Substitutions in an antibody Fv against a molybdate transport regulator

The target is a molybdate transport system regulatory protein from Betaproteobacteria, possibly a single domain of it. The site spans strands and adjoining loops, with charged side chains, exposed backbone and small hydrophobic patches.

Target sequence: MNRLPATLTAIEREGAITLLEADALGHTVSLTLLVTSFESIWQVGQQVTLAFKDTEVSLAKSLSGRISLRNRFPVTVESIDHGKVLTRVKLHLAGHPLFAVITTRAAHHLDLQAGDRIEALIKANEMAILE

Starting Fv: VH: QVQLVQSGAEVKKPGSSVKVSCKASGYTFTNYAMHWVRQAPGQGLEWIGYILPDNGKTEYNQKFKDKATITADESTNTAYMELSSLRSEDTAVYYCARARGDNSYWGQGTLVTVSS VL: DIQMTQSPSTLSASVGDRVTITCSASSSVGSLHWYQQKPGKAPKLLIYTIWLLASGVPARFSGSGSGTEFTLTISSLQPDDFATYYCHQSLGLLLTFGQGTKVEVK

This is the structural model for those sequences.
């Protein structure tokens, strides 16, 4: 579970769907939450911890064009642990450790090396808030 | 469709005050912070502070803490910035902005001229 | 608080030149953005998140950097690119701007 401290910067509601924006280490982050009852009161300016699974982190090298994934983080590869099927990649975002788990075939396709400067991509609906 | 429309230029004498308005449209006013930024003639951009229209909470750059007062009126979707004890060095263009990393919307700017 | 220092303060260049502007932060920042401003106009977002082009920004603009050092590059300067450029960063809702770099006709 990746964790990132953040400040809420915007809130949009439409029915049971809440779109939140946050600033995490100077990066704009988008979250799409389904709220079926009034369980949390979100406020702009609120300090939160963002959470997302390492298996939900996609990696891209030299990505161009437009993509629907809203959360794009500039990361540096610290280390790569290749398994037979899955590869675990340790990353840094502004000094914070993050982890991605991708297929080993994908890791080879990207030709990942320690020290590479790449993008970590996370869909807005794969982001959660821990209070 | 997001628009920020500011009040017109002001000419003021030293020692007086001025209140600049910024009317927002095209979005839910209380869902975003509103920032104020100044630019003196020939100078760079300086962040003044923000307001959260939802609850009226403000934060200021320390440089402007005793100069600027930021308020908001939810009923009219309008943010205000009042500058007090005006001096010639307060002559600048003042912008309101809904500015975040991947998108930003700026008002057209309001020139405040302080001269005797 | 974080101070942002741009270099150079003023740059004289000709159409077709490769232009490089740097932004140095007093301490490490996670992300950095660039604004373009022409006289009498509000600033316009040019690059966000170090290297991502804002909508409608031509591909001759690029950004790079990490930590405390960041660069805006114009690969082949065009007449429309004579303007002042600002680096900018946020920490939560707190904003900081560099002092600006004016790119002017040689």
């Amino acid at each position: 579970m990746n964790r990132l401290p953040a400040t809420l910067t915007a809130i949009e509601r439409e029915g049971a769907i809440t779109l939140l924006e946050a600033d995490a280490l100077g990066h704009t982050v988008s979250l799409t939450l389904l709220v079926t009852s009034f369980e949390s009161i979100w406020q702009v300016g609120q300090q939160v911890t963002l959470a997302f699974k390492d298996t939900e982190v996609s990696l891209a090298k030299s990505l161009s064009g437009r993509i629907s994934l809203r959360n794009r983080f500039p990361v540096t590869v610290e280390s790569i642990d290749h398994g037979k099927v899955l590869t675990r990649v340790k990353l840094h975002l502004a000094g914070h450790p993050l982890f991605a788990v991708i297929t080993t075939r994908a890791a080879h396709h990207l030709d990942l090396q320690a020290g590479d400067r790449i993008e970590a991509l996370i869909k807005a609906n794969e982001m959660a808030i821990l209070e | 469709q997001v628009q920020l429309v500011q009040s017109g230029a002001e000419v003021k004498k030293p020692g007086s005050s001025v209140k600049v308005s910024c009317k927002a449209s095209g979005y839910t006013f209380t869902n975003y912070a509103m920032h104020w930024v100044r630019q003196a003639p020939g100078q760079g951009l300086e962040w003044i502070g923000y307001i959260l229209p939802d609850n009226g909470k403000t934060e200021y750059n320390q440089k402007f803490k005793d100069k600027a007062t930021i308020t908001a009126d939810e009923s009219t979707n309008t943010a205000y910035m009042e500058l007090s004890s005006l001096r010639s060095e307060d002559t600048a263009v003042y912008y309101c902005a809904r500015a975040r990393g991947d998108n930003s919307y700026w008002g057209q700017g309001t020139l405040v001229t302080v001269s005797s | 608080d974080i101070q942002m220092t741009q270099s150079p303060s003023t740059l004289s260049a000709s159409v077709g030149d490769r232009v490089t502007i740097t932004c140095s932060a007093s301490s490490s920042v996670g992300s950095l953005h660039w604004y373009q401003q022409k006289p009498g106009k509000a600033p316009k977002l040019l690059i966000y998140t170090i290297w991502l082009l804002a909508s409608g920004v031509p591909a001759r603009f690029s950004g790079s950097g990490s930590g405390t050092e960041f660069t805006l590059t114009i690969s082949s300067l065009q007449p429309d690119d004579f303007a002042t450029y600002y680096c900018h960063q946020s920490l939560g809702l707190l904003l900081t701007f560099g002092q600006g770099t004016k790119v002017e006709v040689k």

All structures and binding changes described here are computational predictions, not experimental observations. Numbering is sequential along each chain and follows no antibody scheme. Binder residues are marked heavy or light.

The first candidate combines D to H at heavy position 54 (CDR-H2) with L to R at light position 52 (CDR-L2). The aspartate has no stable contact, while the leucine rests against target R72. Set against the starting design, the candidate is predicted to bind better, and it becomes the current lead. Heavy H54 packs against and hydrogen-bonds to target Q43. Light R52 still lies along target R72, bonds to its backbone and forms a salt bridge with target E119. These gains apparently outweigh the proximity of two arginines and the loss of contacts from heavy D102 to target R70 and light I50 to target P74. Neither substitution can be credited alone.

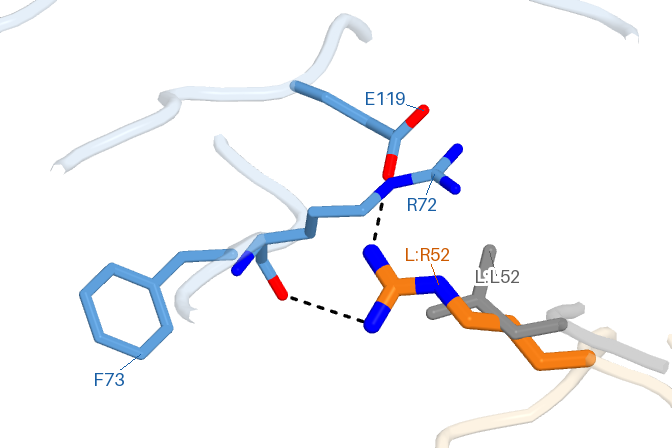
L to R at light position 52, with the old side chain gray, the new one orange, and target R72, F73 and E119 blue. Dashes in these pictures mark polar contacts in a single prediction; some don't hold up in repeat predictions, and the text doesn't count them.

N to I at heavy position 31 (CDR-H1) replaces a residue that touches target I11 and hydrogen-bonds to its backbone. Should this substitution be adopted, the target is expected to be held more weakly than by the current lead. Isoleucine contacts target I11 and E12, but the backbone bonds disappear, heavy Y32 releases target E12, and heavy H54 loses its packing with target Q43. Nonpolar contact seems a poor exchange for these hydrogen bonds.

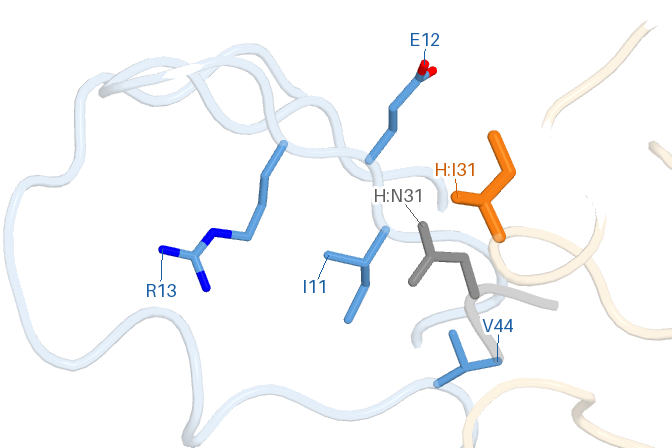
N to I at heavy position 31, beside target I11 and E12.

In CDR-H3, R to V at heavy position 100 is paired with G to E at heavy position 101. The arginine forms a salt bridge with target E21, and the glycine grazes target T28. This candidate is predicted to bind less avidly than the current lead. Valine scarcely reaches target E21, while glutamate settles against target T28. Removing a positive charge and adding a negative one probably suits this acidic area poorly, although the two effects cannot be separated.

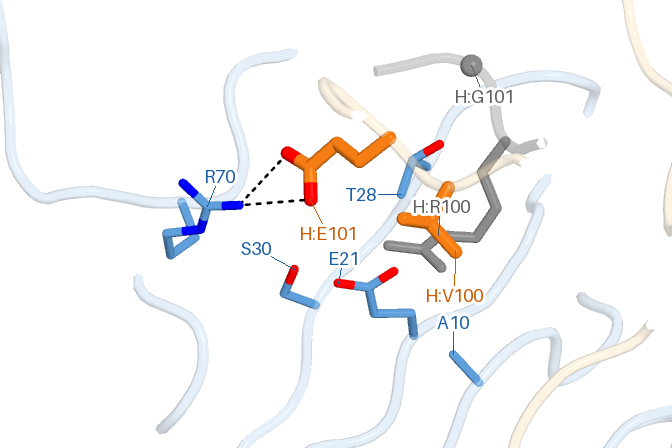
R to V at heavy position 100 and G to E at heavy position 101, with the old binder overlaid on the new pose near target E21 and T28.

S to N at light position 31 (CDR-L1) alters a residue lying against target H27. The prediction classifies it as affinity-enhancing, and it joins the current lead. Asparagine contacts target G26 and H27, hydrogen-bonding to the backbone of the former and the side chain of the latter. Its longer amide plausibly reaches partners that serine cannot. An unfavorable approach of heavy D102 to target E21 also disappears.

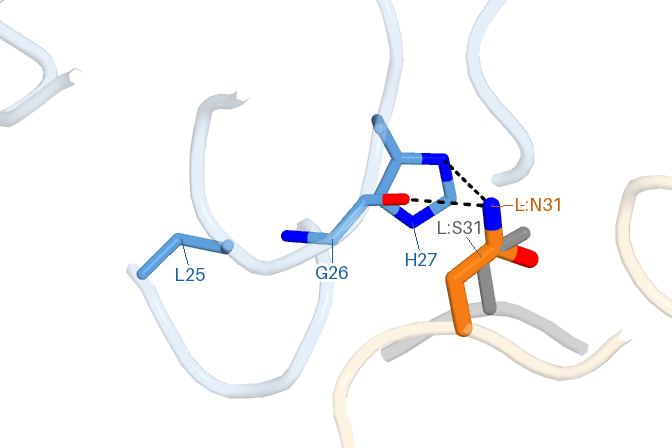
S to N at light position 31, beside target L25, G26 and H27.

L to F at light position 91 (CDR-L3) replaces a leucine that only brushes target D23, L25 and G26. Computed binding is comparable to that of the current lead, so leucine stays. Phenylalanine merely skims target D23, suggesting that the ring finds little additional surface.

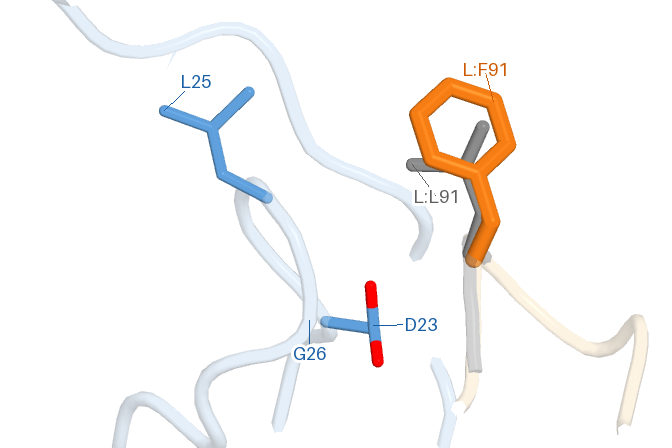
L to F at light position 91, near target D23, L25 and G26.

L to V at heavy position 52 (CDR-H2) shortens a side chain resting on target V44. With this substitution, the target is expected to be held about as tightly, and the current lead stands. Valine preserves the hydrophobic contact. Heavy N55 and K57 gain hydrogen bonds to target Q43 and the target G45 backbone, respectively, perhaps offsetting the separation of heavy H54 from target V44.

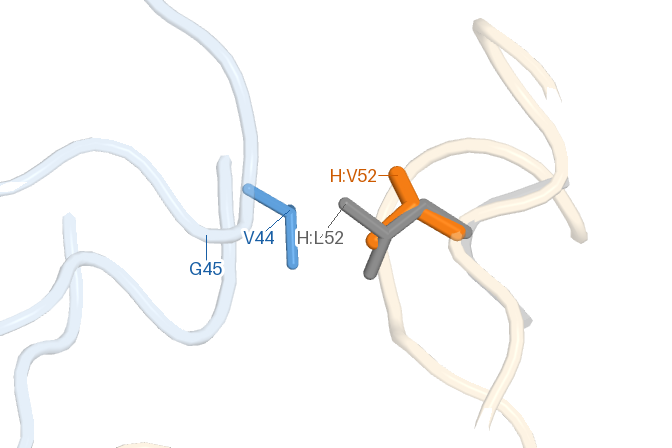
L to V at heavy position 52, near target V44 and G45.

G to Y at light position 92 (CDR-L3) adds a side chain where the binder backbone hydrogen-bonds to target D23. The candidate is predicted to bind less avidly than the current lead. Tyrosine keeps that bond and lies against target A6, T7 and D23, but light S90 loses its own bond to target D23. The added bulk may disturb the polar contacts around this aspartate.

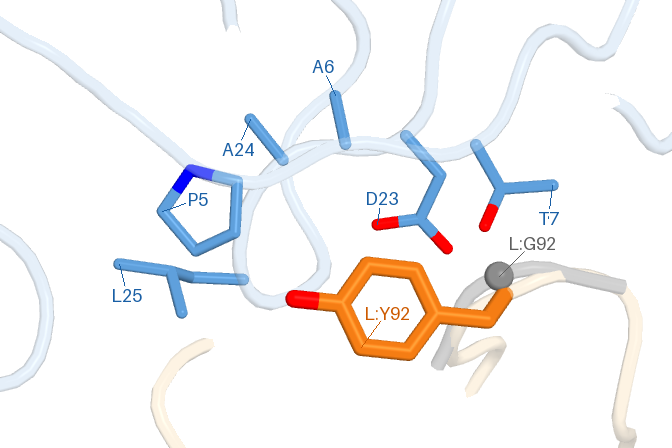
G to Y at light position 92, near target A6, T7 and D23.

D to Y at heavy position 102 (CDR-H3) changes a residue in marginal contact with target T28. The substitution is modelled as affinity-neutral and is not retained. Tyrosine is just as peripheral, so neither charge nor ring appears to contribute much here.

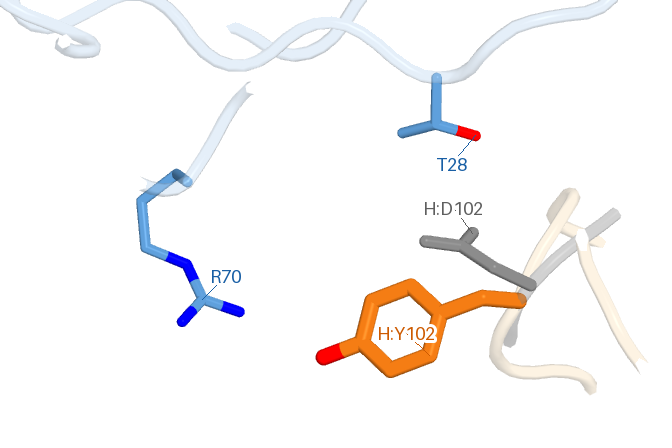
D to Y at heavy position 102, near target T28 and R70.

L to V at light position 93 (CDR-L3) trims a side chain seated on target T7 and T9. Compared with the current lead, predicted binding is inferior. Valine retains only a glancing contact with target T7, probably because it is too short to cover both threonines. Light S90 also loses its bond to target D23, and heavy H54 its contact with target V44.

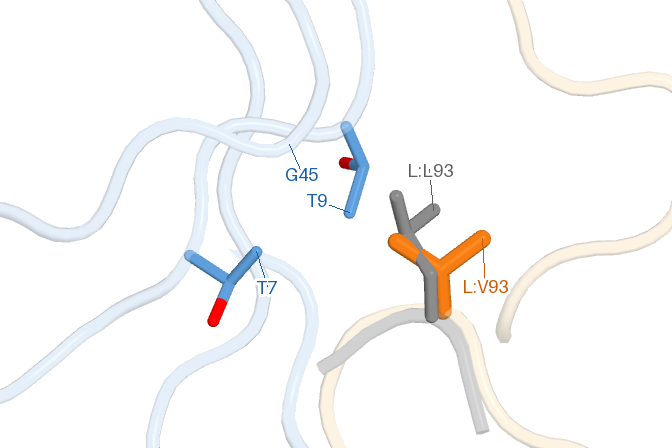
L to V at light position 93, beside target T7 and T9.

A to R at heavy position 99 (CDR-H3) replaces an alanine with no persistent target contact. With arginine, the target is expected to be held more tightly, and the candidate becomes the current lead. Heavy R99 lies against target D23, forms a salt bridge with it and hydrogen-bonds to target T28. The heavy G101 backbone gains bonds to target E21 and T28. Arginine's reach and charge apparently more than repay the loss of the bridge between heavy R100 and target E21.

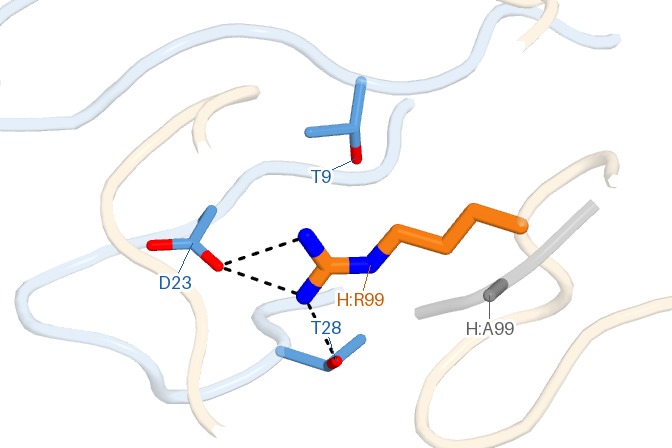
A to R at heavy position 99, near target T9, D23 and T28.

G to N at light position 92 revisits the glycine whose backbone bonds to target D23. This candidate is predicted to bind far less avidly than the current lead. Asparagine keeps the bond and adds another to target T7, and light L91 meets target L25, but heavy R99 loses its hold on target D23 and T28. As with tyrosine, a side chain here seems to unsettle other partners of the aspartate.

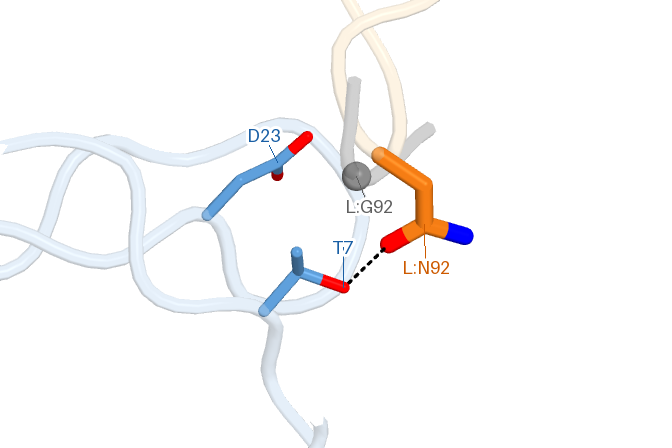
G to N at light position 92, beside target T7 and D23.

T to D at heavy position 28 (CDR-H1) changes a residue with no lasting contact. Its predicted classification is affinity-neutral, and threonine stays. Aspartate likewise finds no partner, consistent with a position outside the interface.

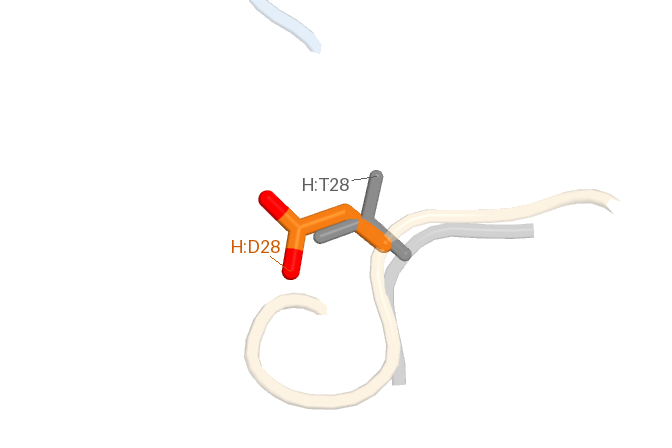
T to D at heavy position 28, with no target residue near enough to draw.

Another candidate combines A to V at heavy position 33 (CDR-H1) with N to Q at light position 31. The alanine lightly touches target T9 and V44, while the asparagine bonds to target G26 and H27. Against the current lead, computed binding is far inferior. Valine rests on target V44. Glutamine still touches both loop residues and bonds to target H27, but its backbone partner shifts from target G26 to T28. Heavy R100 gains salt bridges with target E12 and E21, while heavy R99 releases target D23 and T28. That release may explain the decline, but neither substitution is isolated.

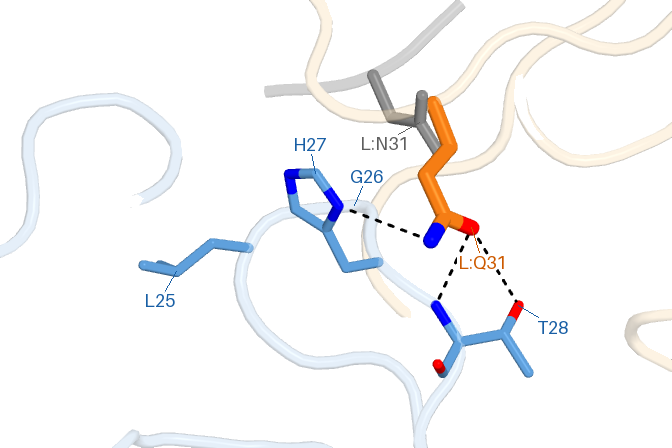
N to Q at light position 31, near target G26, H27 and T28.

N to S at light position 31 restores the starting residue in place of the amide bonded to target G26 and H27. Should it be adopted, the target is expected to be held far more weakly than by the current lead. Serine keeps only the packing against target H27, and heavy R99 again disengages. This suggests that the asparagine also helps maintain the pose in which heavy R99 reaches the target.

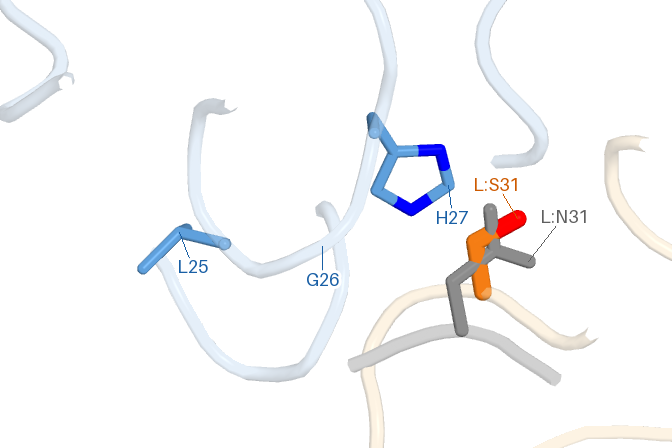
N to S at light position 31, beside target L25, G26 and H27.

The best design overall carries D to H at heavy position 54, A to R at heavy position 99, S to N at light position 31 and L to R at light position 52. It is predicted to bind far better than the starting Fv, with a confidently modelled interface.

Final Fv: VH: QVQLVQSGAEVKKPGSSVKVSCKASGYTFTNYAMHWVRQAPGQGLEWIGYILPHNGKTEYNQKFKDKATITADESTNTAYMELSSLRSEDTAVYYCARRRGDNSYWGQGTLVTVSS VL: DIQMTQSPSTLSASVGDRVTITCSASSSVGNLHWYQQKPGKAPKLLIYTIWRLASGVPARFSGSGSGTEFTLTISSLQPDDFATYYCHQSLGLLLTFGQGTKVEVK

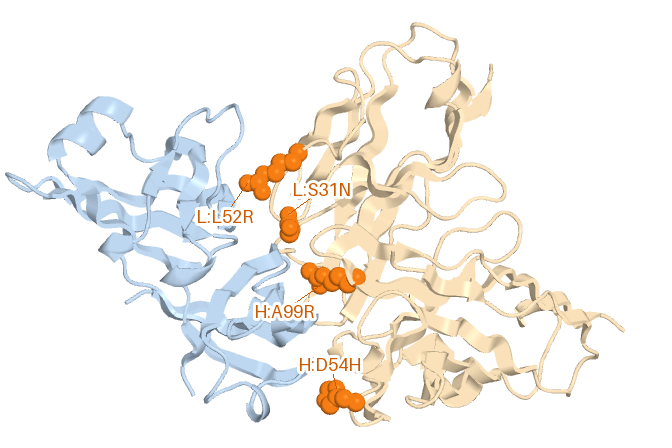
The final complex, with the target pale blue, the binder pale orange and the substituted side chains as orange spheres.

The predictions favor a polar network across target D23, G26, H27 and T28. It draws on a long cationic side chain at heavy 99, a short amide at light 31, the hydroxyl of light S90 and glycine at light 92. Around it, they favor asparagine at heavy 31 for the target I11 backbone, leucine's reach at light 93, and an aliphatic residue at heavy 52 for target V44. Heavy H54 and light R52, facing target Q43 and E119, are supported as a pair. Changes to avoid include a side chain at light 92, a shorter one at light 31 or 93, and a shift toward negative charge across heavy 100 and 101. Above all, the predictions favor keeping heavy R99 engaged, since every large decline coincides with the loss of its contacts.